# A nanobody against an Aspergillus inhibitor I9 domain

How do you cover a surface where oily side chains lie among charged ones, spread over helix, strand and loop? Burying the oily groups is favorable, but a charge stripped of water needs a new partner. That is the problem this site poses on our target, an inhibitor I9 domain-containing protein from Aspergillus.

Target sequence: MTSSVSIRFKSLEAFEKNNDAVMKIIREIGGTDKFVATKSFPPAYSHWALSQEAIDKLKALDGVVVQVSAEDDEDLPV

Our binder is a nanobody of 117 residues, starting as: QVQLQESGGGLVQAGGSLRLSCKASGITVRYSLTTWYRQAPGKERELVALITNGGDPNTVDSVKGRFTISRDNVQNTVYLEMNNLKPEDTAVYYCNANDFRTLLSYWGQGTQVTVSS

Here is the predicted structure of the unmutated complex.
Amino acid sequence: MTSSVSIRFKSLEAFEKNNDAVMKIIREIGGTDKFVATKSFPPAYSHWALSQEAIDKLKALDGVVVQVSAEDDEDLPV
Amino acid sequence: QVQLQESGGGLVQAGGSLRLSCKASGITVRYSLTTWYRQAPGKERELVALITNGGDPNTVDSVKGRFTISRDNVQNTVYLEMNNLKPEDTAVYYCNANDFRTLLSYWGQGTQVTVSS
């Protein structure tokens, strides 16, 4: 099951510490879709279809916020 | 085969200017998040400026108004224009690129900036 999410950082310090880990988690675990950095500072990443495993690992990073998009909550059979 | 090459560092007097270049090969800066970091001796590496794949530039508060990041998609190069330099800007400056097509991260070797008072 995958969900569309927004990934953002609570602070510049959180971005500095965690951005490499965010990229690694997405690359290694399940994210295959392109995504776009937003205008915000620190940048946010949006419209990413992630597995629940990836979402859980991202949420464990201090200062990383994952918000699930309502548009994609209806996908996938259960 | 991916390479980021920084250049443009050197020794300048306080109040002077430098423009750093980060020339990429093997990846395309238009599809990357490109970030400039710096590291002074004995200190942790810190973020200075970034430019998104969409071309949105940002700088940290300590250099806002003095440093400008820009990108040239034809030359495949990201620049850091540094004005009104201060001794506290002395550091090795590093270019980092996150390629959004592969989600791989690449670092340059760094270029030394030394600002004398």
């Amino acid at each position: 099951m995958t969900s569309s999410v927004s990934i953002r950082f609570k602070s510049l310090e959180a971005f500095e510490k965690n951005n490499d880990a965010v990229m690694k988690i997405i690359r290694e675990i399940g994210g295959t879709d392109k995504f776009v950095a937003t205008k915000s500072f620190p940048p946010a990443y949006s419209h990413w279809a992630l597995s629940q495993e990836a979402i859980d690992k991202l949420k464990a990073l201090d200062g990383v916020v994952v918000q699930v998009s309502a548009e994609d909550d209806e996908d996938l059979p259960v | 085969q991916v390479q980021l090459q920084e250049s443009g560092g050197g020794l300048v007097q306080a109040g002077g200017s430098l423009r750093l270049s980060c020339k990429a090969s093997g990846i395309t800066v238009r599809y990357s998040l490109t970030t400039w970091y710096r590291q002074a001796p004995g200190k942790e590496r810190e973020l200075v400026a970034l430019i998104t794949n969409g071309g949105d530039p940002n700088t940290v508060d300590s250099v806002k108004g003095r440093f400008t990041i820009s990108r040239d998609n034809v030359q495949n190069t990201v620049y850091l224009e540094m004005n009104n330099l201060k001794p506290e800007d002395t550091a090795v400056y590093y270019c980092n690129a996150n390629d959004f097509r592969t989600l791989l991260s690449y670092w340059g070797q760094g270029t030394q900036v030394t600002v004398s008072s």

Numbering runs sequentially along each chain and follows no antibody scheme. The structures here are computed, so read every effect on binding as a prediction. Each step makes replacements in the running best binder, which at first is the starting design.

## Contacts across the CDR loops

Problem: Binder N98, in CDR3, rests against M23 on a target helix. Could N98I cost the binder some of its grip?

Solution: Yes, the predicted grip loosens, and we keep the starting design. The variant has no reliable pose. Isoleucine seems a natural neighbor for methionine, and the contacts do not explain the loss.

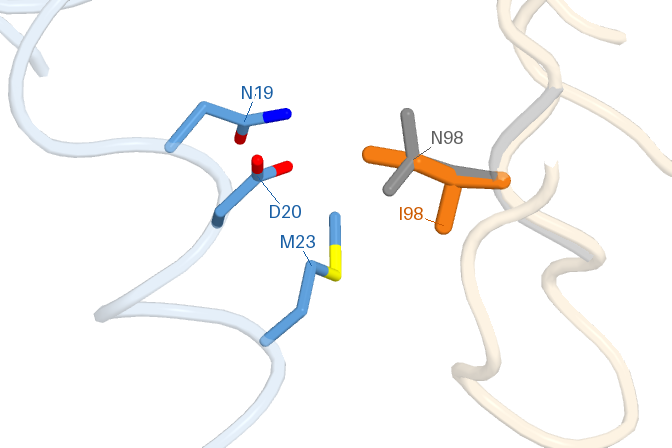
N98I laid onto the earlier pose near target N19, D20 and M23, with the old side chain gray, the new one orange and target residues blue. These views use one predicted model apiece and draw its polar contacts as dashes; the text follows the consensus of the predictions, so the two can differ.

Problem: Binder T52, in CDR2, touches A37 on a target strand. Suppose we can only afford variants that improve binding. Does T52Y qualify?

Solution: It doesn't; predicted binding is about flat, so T52 stays. The tyrosine touches target A37, T38 and P43 and hydrogen-bonds to the backbone of T38 and S40. The pose shifts, adding contacts with target P43 and T32 elsewhere. More contacts need not mean a better design.

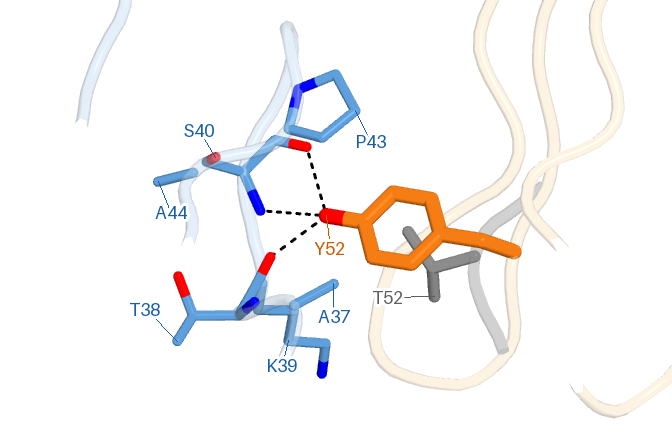
T52Y beside target A37, T38, K39, S40, P43 and A44.

Problem: Binder L33, in CDR1, lies against target F15, while T52 meets target A37 and N98 meets target M23. How would you characterise the impact of L33A, T52S and N98S together on the bound state?

Solution: The modelled bound state is destabilised, and we drop all three. No pose is trustworthy. Each side chain shrinks, so lost packing is plausible, but we cannot single one out.

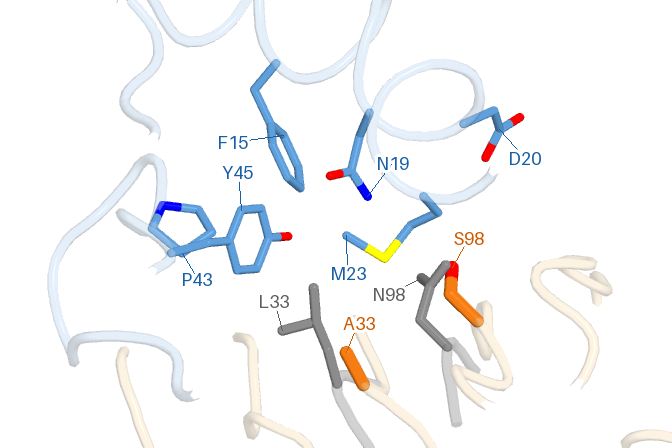
N98S and L33A with target F15, N19, D20, M23, P43 and Y45.

## CDR3 and the helix and strands it faces

Problem: Binder F100, in CDR3, sits among target M23, F35, A37 and Y45. True or false: the F100K variant would outperform the running best.

Solution: False, it is predicted to underperform, and we discard it. Its placement is uncertain, but a charged amine would probably pay heavily for shedding water in this largely nonpolar patch.

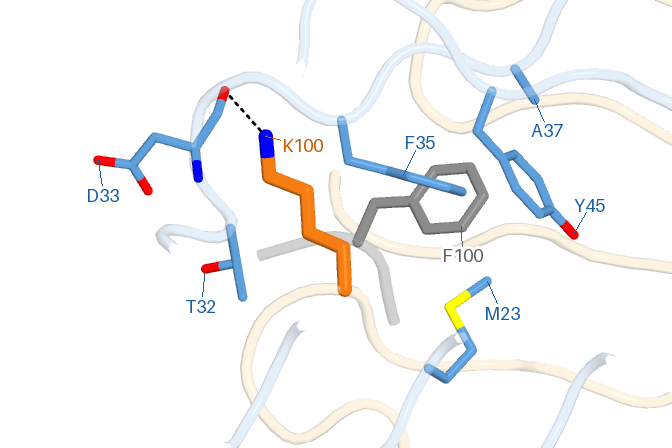
F100K among target M23, T32, D33, F35, A37 and Y45.

Problem: Binder L104, in CDR3, leans on R27 of a target helix. If I may ask, does L104M reduce the binder's hold?

Solution: No, the predicted hold is essentially unaffected, and L104 stays. Methionine makes the same contact, suggesting that either side chain can lie along the arginine's hydrocarbon stem.

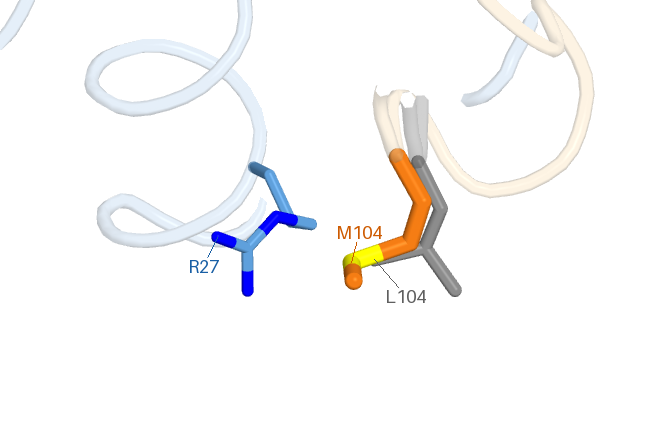
L104M next to target R27.

Problem: Binder D56, in CDR2, touches target K39, and F100 occupies the patch of target M23, F35, A37 and Y45. Could D56Q with F100M weaken the grip?

Solution: Yes, the computed grip loosens, and neither is kept. With no dependable pose, we cannot tell whether losing the charge, losing the ring, or both are responsible.

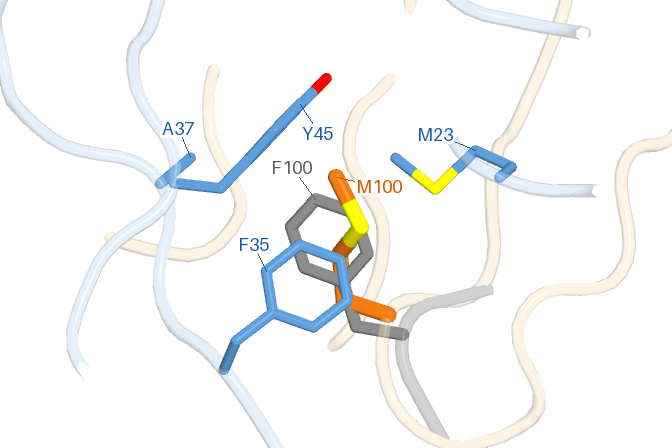
F100M laid onto the earlier pose near target M23, F35, A37 and Y45.

Problem: Binder N58, in CDR2, touches target F41; F100 sits in its nonpolar patch; and L104 meets target R27. Our budget covers only improvements. Does the combination N58H, F100L and L104Y qualify?

Solution: It qualifies; predicted binding goes up, and this becomes the running best. H58 keeps the F41 contact and hydrogen-bonds to the backbone of target K39. L100 touches only target A37, and Y104 lies against target R27. The pose shifts, bringing binder L33, L47 and T52 against target P43, L12 and K39 respectively. The new seating may be what helps, but the credit belongs to the trio.

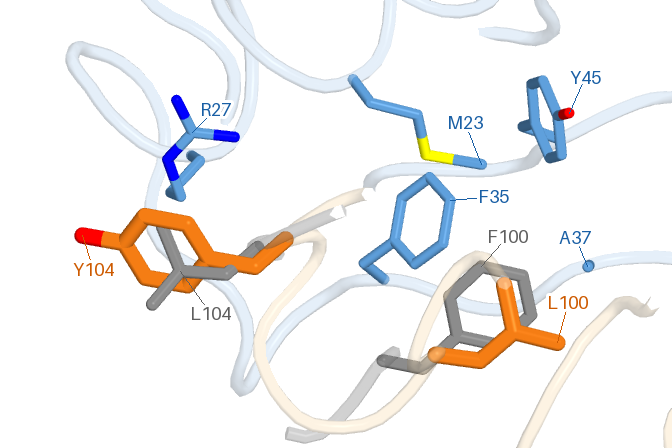
F100L and L104Y with target M23, R27, F35, A37 and Y45.

Problem: Binder Y104 rests on target R27, and its CDR3 neighbor S105 hydrogen-bonds to target D20. What do Y104N and S105F together do to the bound state?

Solution: They are predicted to destabilise it, so both go. N104 hydrogen-bonds to R27, while F105 merely presses against D20. Binder L100 trades target A37 for M23, and T52 loses target K39. Giving a carboxylate a phenyl ring in place of a hydrogen-bond donor may be part of the cost.

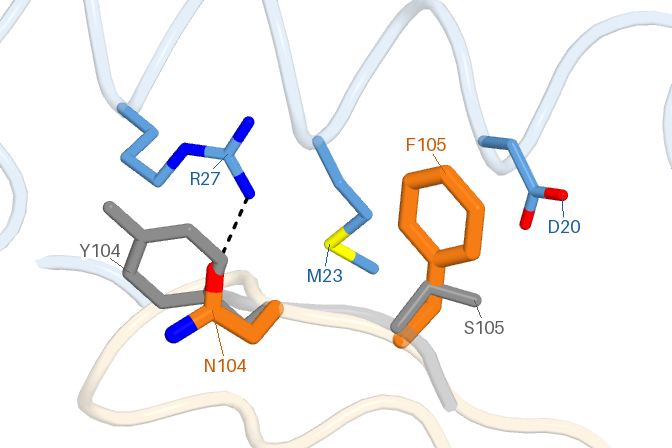
S105F and Y104N near target D20, M23 and R27.

Problem: Binder T102, in CDR3, grazes target R27 and T32; Y104 lies on R27; and S105 bonds to target D20. True or false: a variant with T102R, Y104W and S105K would beat the running best.

Solution: False, it is predicted to fall far behind, and we reject it. No convincing pose emerges. Three larger side chains, two of them positive, may be too much so close to the target's arginine.

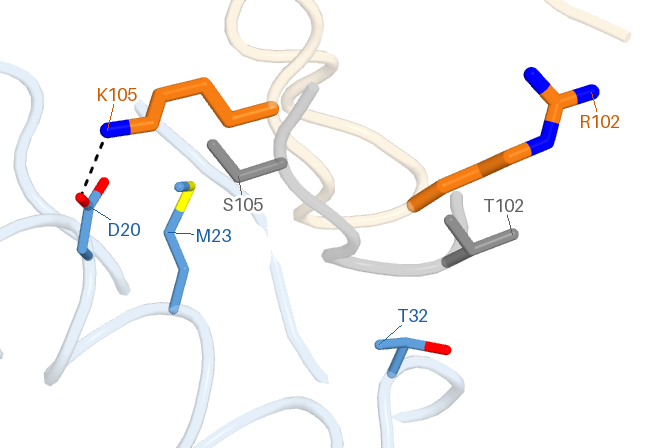
S105K and T102R near target D20, M23 and T32.

Problem: Binder L100 touches target A37. Do you mind my asking whether L100M reduces the hold?

Solution: Yes, the predicted hold is reduced, and leucine stays. Methionine reaches target M23, F35 and Y45 instead of A37, while binder T52 loses target K39. Perhaps leucine's compact, branched shape suits this pose better than a longer, flexible chain.

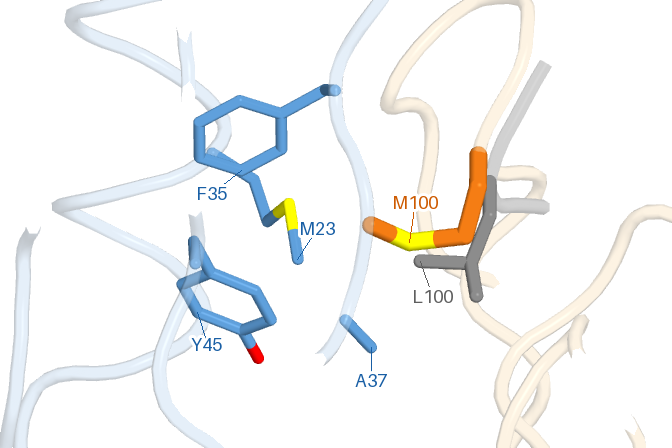
L100M among target M23, F35, A37 and Y45.

Problem: Binder L50, in CDR2, covers target F15, F41 and P43. Binder L103, in CDR3, nestles among target M23, I26, R27, T32 and F35, with a backbone hydrogen bond to R27. Could L50H with L103R cost some grip?

Solution: Yes, the predicted grip loosens greatly, and both leucines stay. The model cannot place the variant with confidence. Each replacement puts a polar group on a mostly oily surface, so either could be costly.

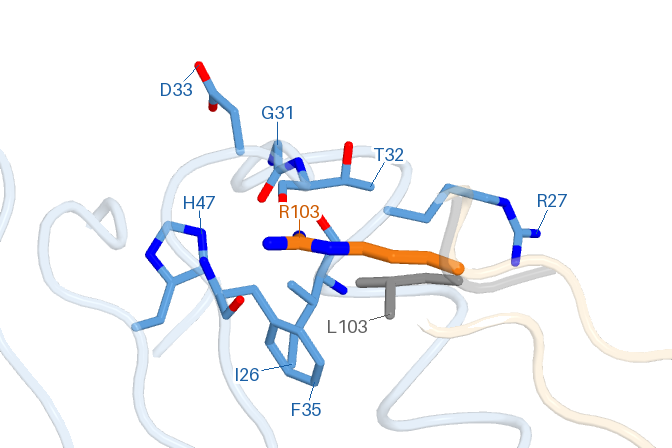
L103R laid onto the earlier pose near target I26, R27, G31, T32, D33, F35 and H47.

## CDR2 and the target's K39 loop

Problem: Binder T52 now touches target K39. If we pay only for better binding, does T52F qualify?

Solution: It does; computed binding rises, giving a new running best. The ring lies against target T38, K39 and P43. Binder D56 gains a salt bridge to K39, although H58 loses its hydrogen bond to that residue's backbone. The ring probably supplies broad packing and may help position the lysine. Tyrosine only tied here, but on a different design, so we cannot blame its hydroxyl.

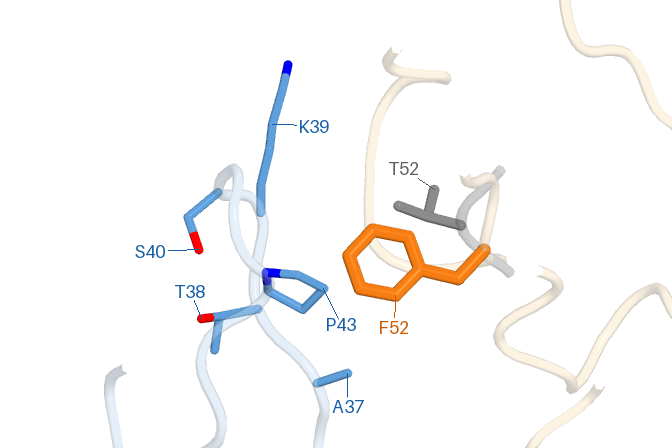
T52F beside target A37, T38, K39, S40 and P43.

Problem: Binder D56 both touches target K39 and forms a salt bridge with it. How would you describe the effect of D56N on the bound state?

Solution: The modelled bound state is severely destabilised, so D56 stays. The pose becomes uncertain. Asparagine is nearly the same size as aspartate but neutral, which points to the charge as what matters.

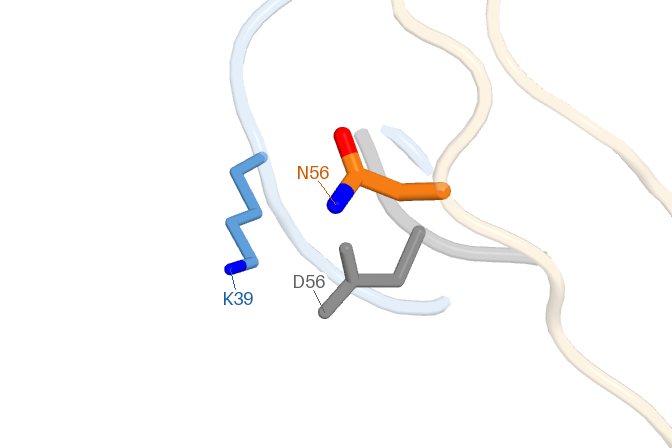
D56N laid onto the earlier pose near target K39.

## The M23 helix and the F41 loop

Problem: Binder N98 touches target M23, and T102 only brushes target R27 and T32. True or false: N98I with T102N would outperform the running best.

Solution: True, it is predicted to do so, and we carry both forward. I98 lies against M23, N102 remains peripheral, and binder L33 loses target P43. N98I alone scored worse on the starting design, so its effect apparently depends on the surroundings, whether the shifted pose, N102 or other replacements.

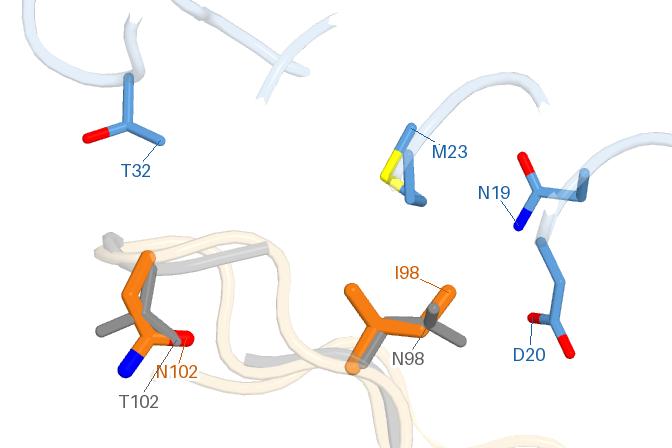
N98I and T102N with target N19, D20, M23 and T32.

Problem: Binder F52 covers target T38, K39 and P43; H58 touches target F41; and I98 touches target M23. May I ask whether F52T, H58N and I98N, which restore the starting residues, reduce the hold?

Solution: Yes, the predicted hold falls sharply, and the running best stands. T52 hardly reaches target T38. N58 keeps F41 and bonds to the target K39 backbone, and N98 still meets M23. Binder L33 gains target F15 and P43, L100 trades target A37 for M23, and framework Y37 loses target E16. The D56 salt bridge also disappears, which fits the idea that F52 supports it, though three things changed at once.

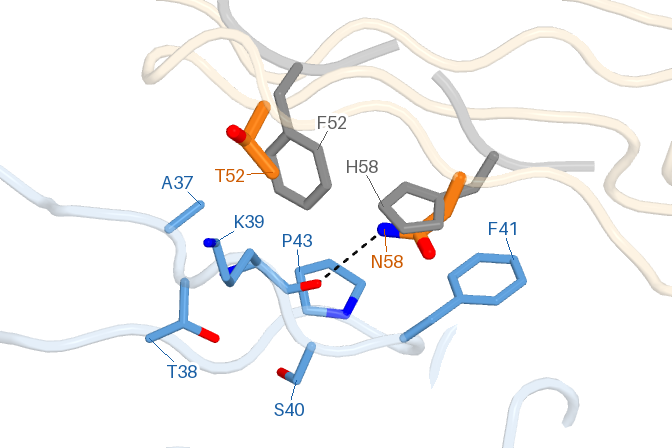
F52T and H58N near target A37, T38, K39, S40, F41 and P43.

Problem: Binder H58 rests on target F41. Could H58E loosen the grip?

Solution: No, the predicted grip tightens, and we adopt E58. It touches F41 just as histidine did, so the contacts do not explain the gain. A longer-range attraction to target K39 is possible, but no salt bridge from E58 appears.

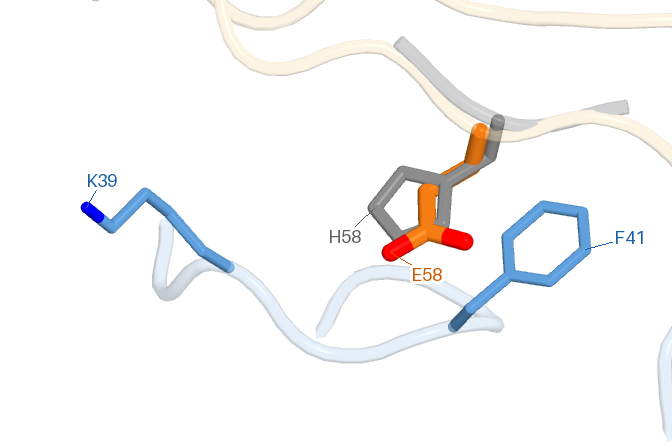
H58E beside target K39 and F41.

Problem: Binder F52 lies against target K39 and P43, T59 in CDR2 skims target F41, and the backbone of R101 in CDR3 hydrogen-bonds to target T32. On our improvements-only budget, does the set F52V, T59Q and R101N qualify?

Solution: It doesn't; predicted binding drops steeply, and we keep none of them. Q59 and N101 preserve the old contacts, but V52 reaches only K39. Binder G54 gains a backbone hydrogen bond to that lysine, while D56 loses it entirely and V60 loses target F41. The missing ring is the leading suspect, though this step does not isolate it.

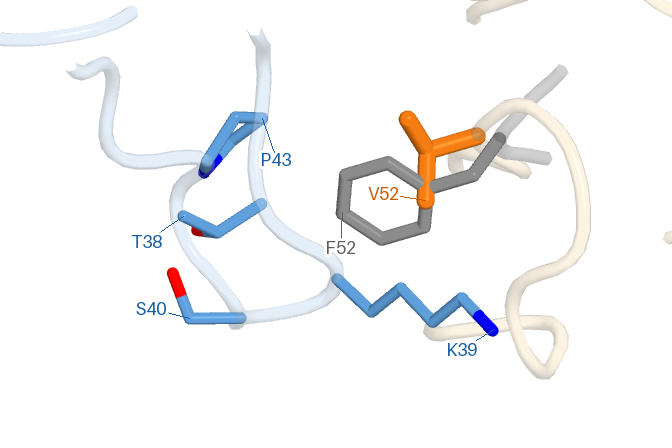
F52V beside target T38, K39, S40 and P43.

## What this target wants

The best design overall carries T52F, N58E, N98I, F100L, T102N and L104Y. It is predicted to bind far better than the starting design, and its interface is modelled with confidence.

Final sequence: QVQLQESGGGLVQAGGSLRLSCKASGITVRYSLTTWYRQAPGKERELVALIFNGGDPETVDSVKGRFTISRDNVQNTVYLEMNNLKPEDTAVYYCNAIDLRNLYSYWGQGTQVTVSS

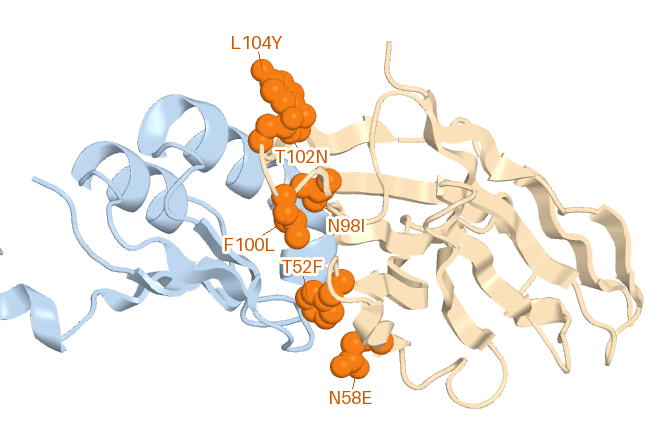
The final complex, with the target pale blue, the binder pale orange and side chains that differ from the start as orange spheres.

At the target's K39 loop, the predictions favor phenylalanine at binder position 52, against K39 and P43, and aspartate at 56 for the salt bridge. Glutamate is preferred to histidine at 58. Binder L47, L50 and V60 cover target F41, and L47 also meets target F15 and E16.

Along CDR3, they favor nonpolar side chains: L103 among target M23, I26 and F35, L100 on target A37 and, in this context, I98 on target M23. At the polar rim, binder Y104 rests on target R27, while S105 and framework W107 hydrogen-bond to target D20.

The predictions argue against neutralising binder D56 or putting lysine or methionine at 100. From combined replacements, they also caution against small residues at 52, polar ones at 50 and 103, and bulky ones at 105. Judge each replacement in the design that will carry it, and never by its number of contacts alone.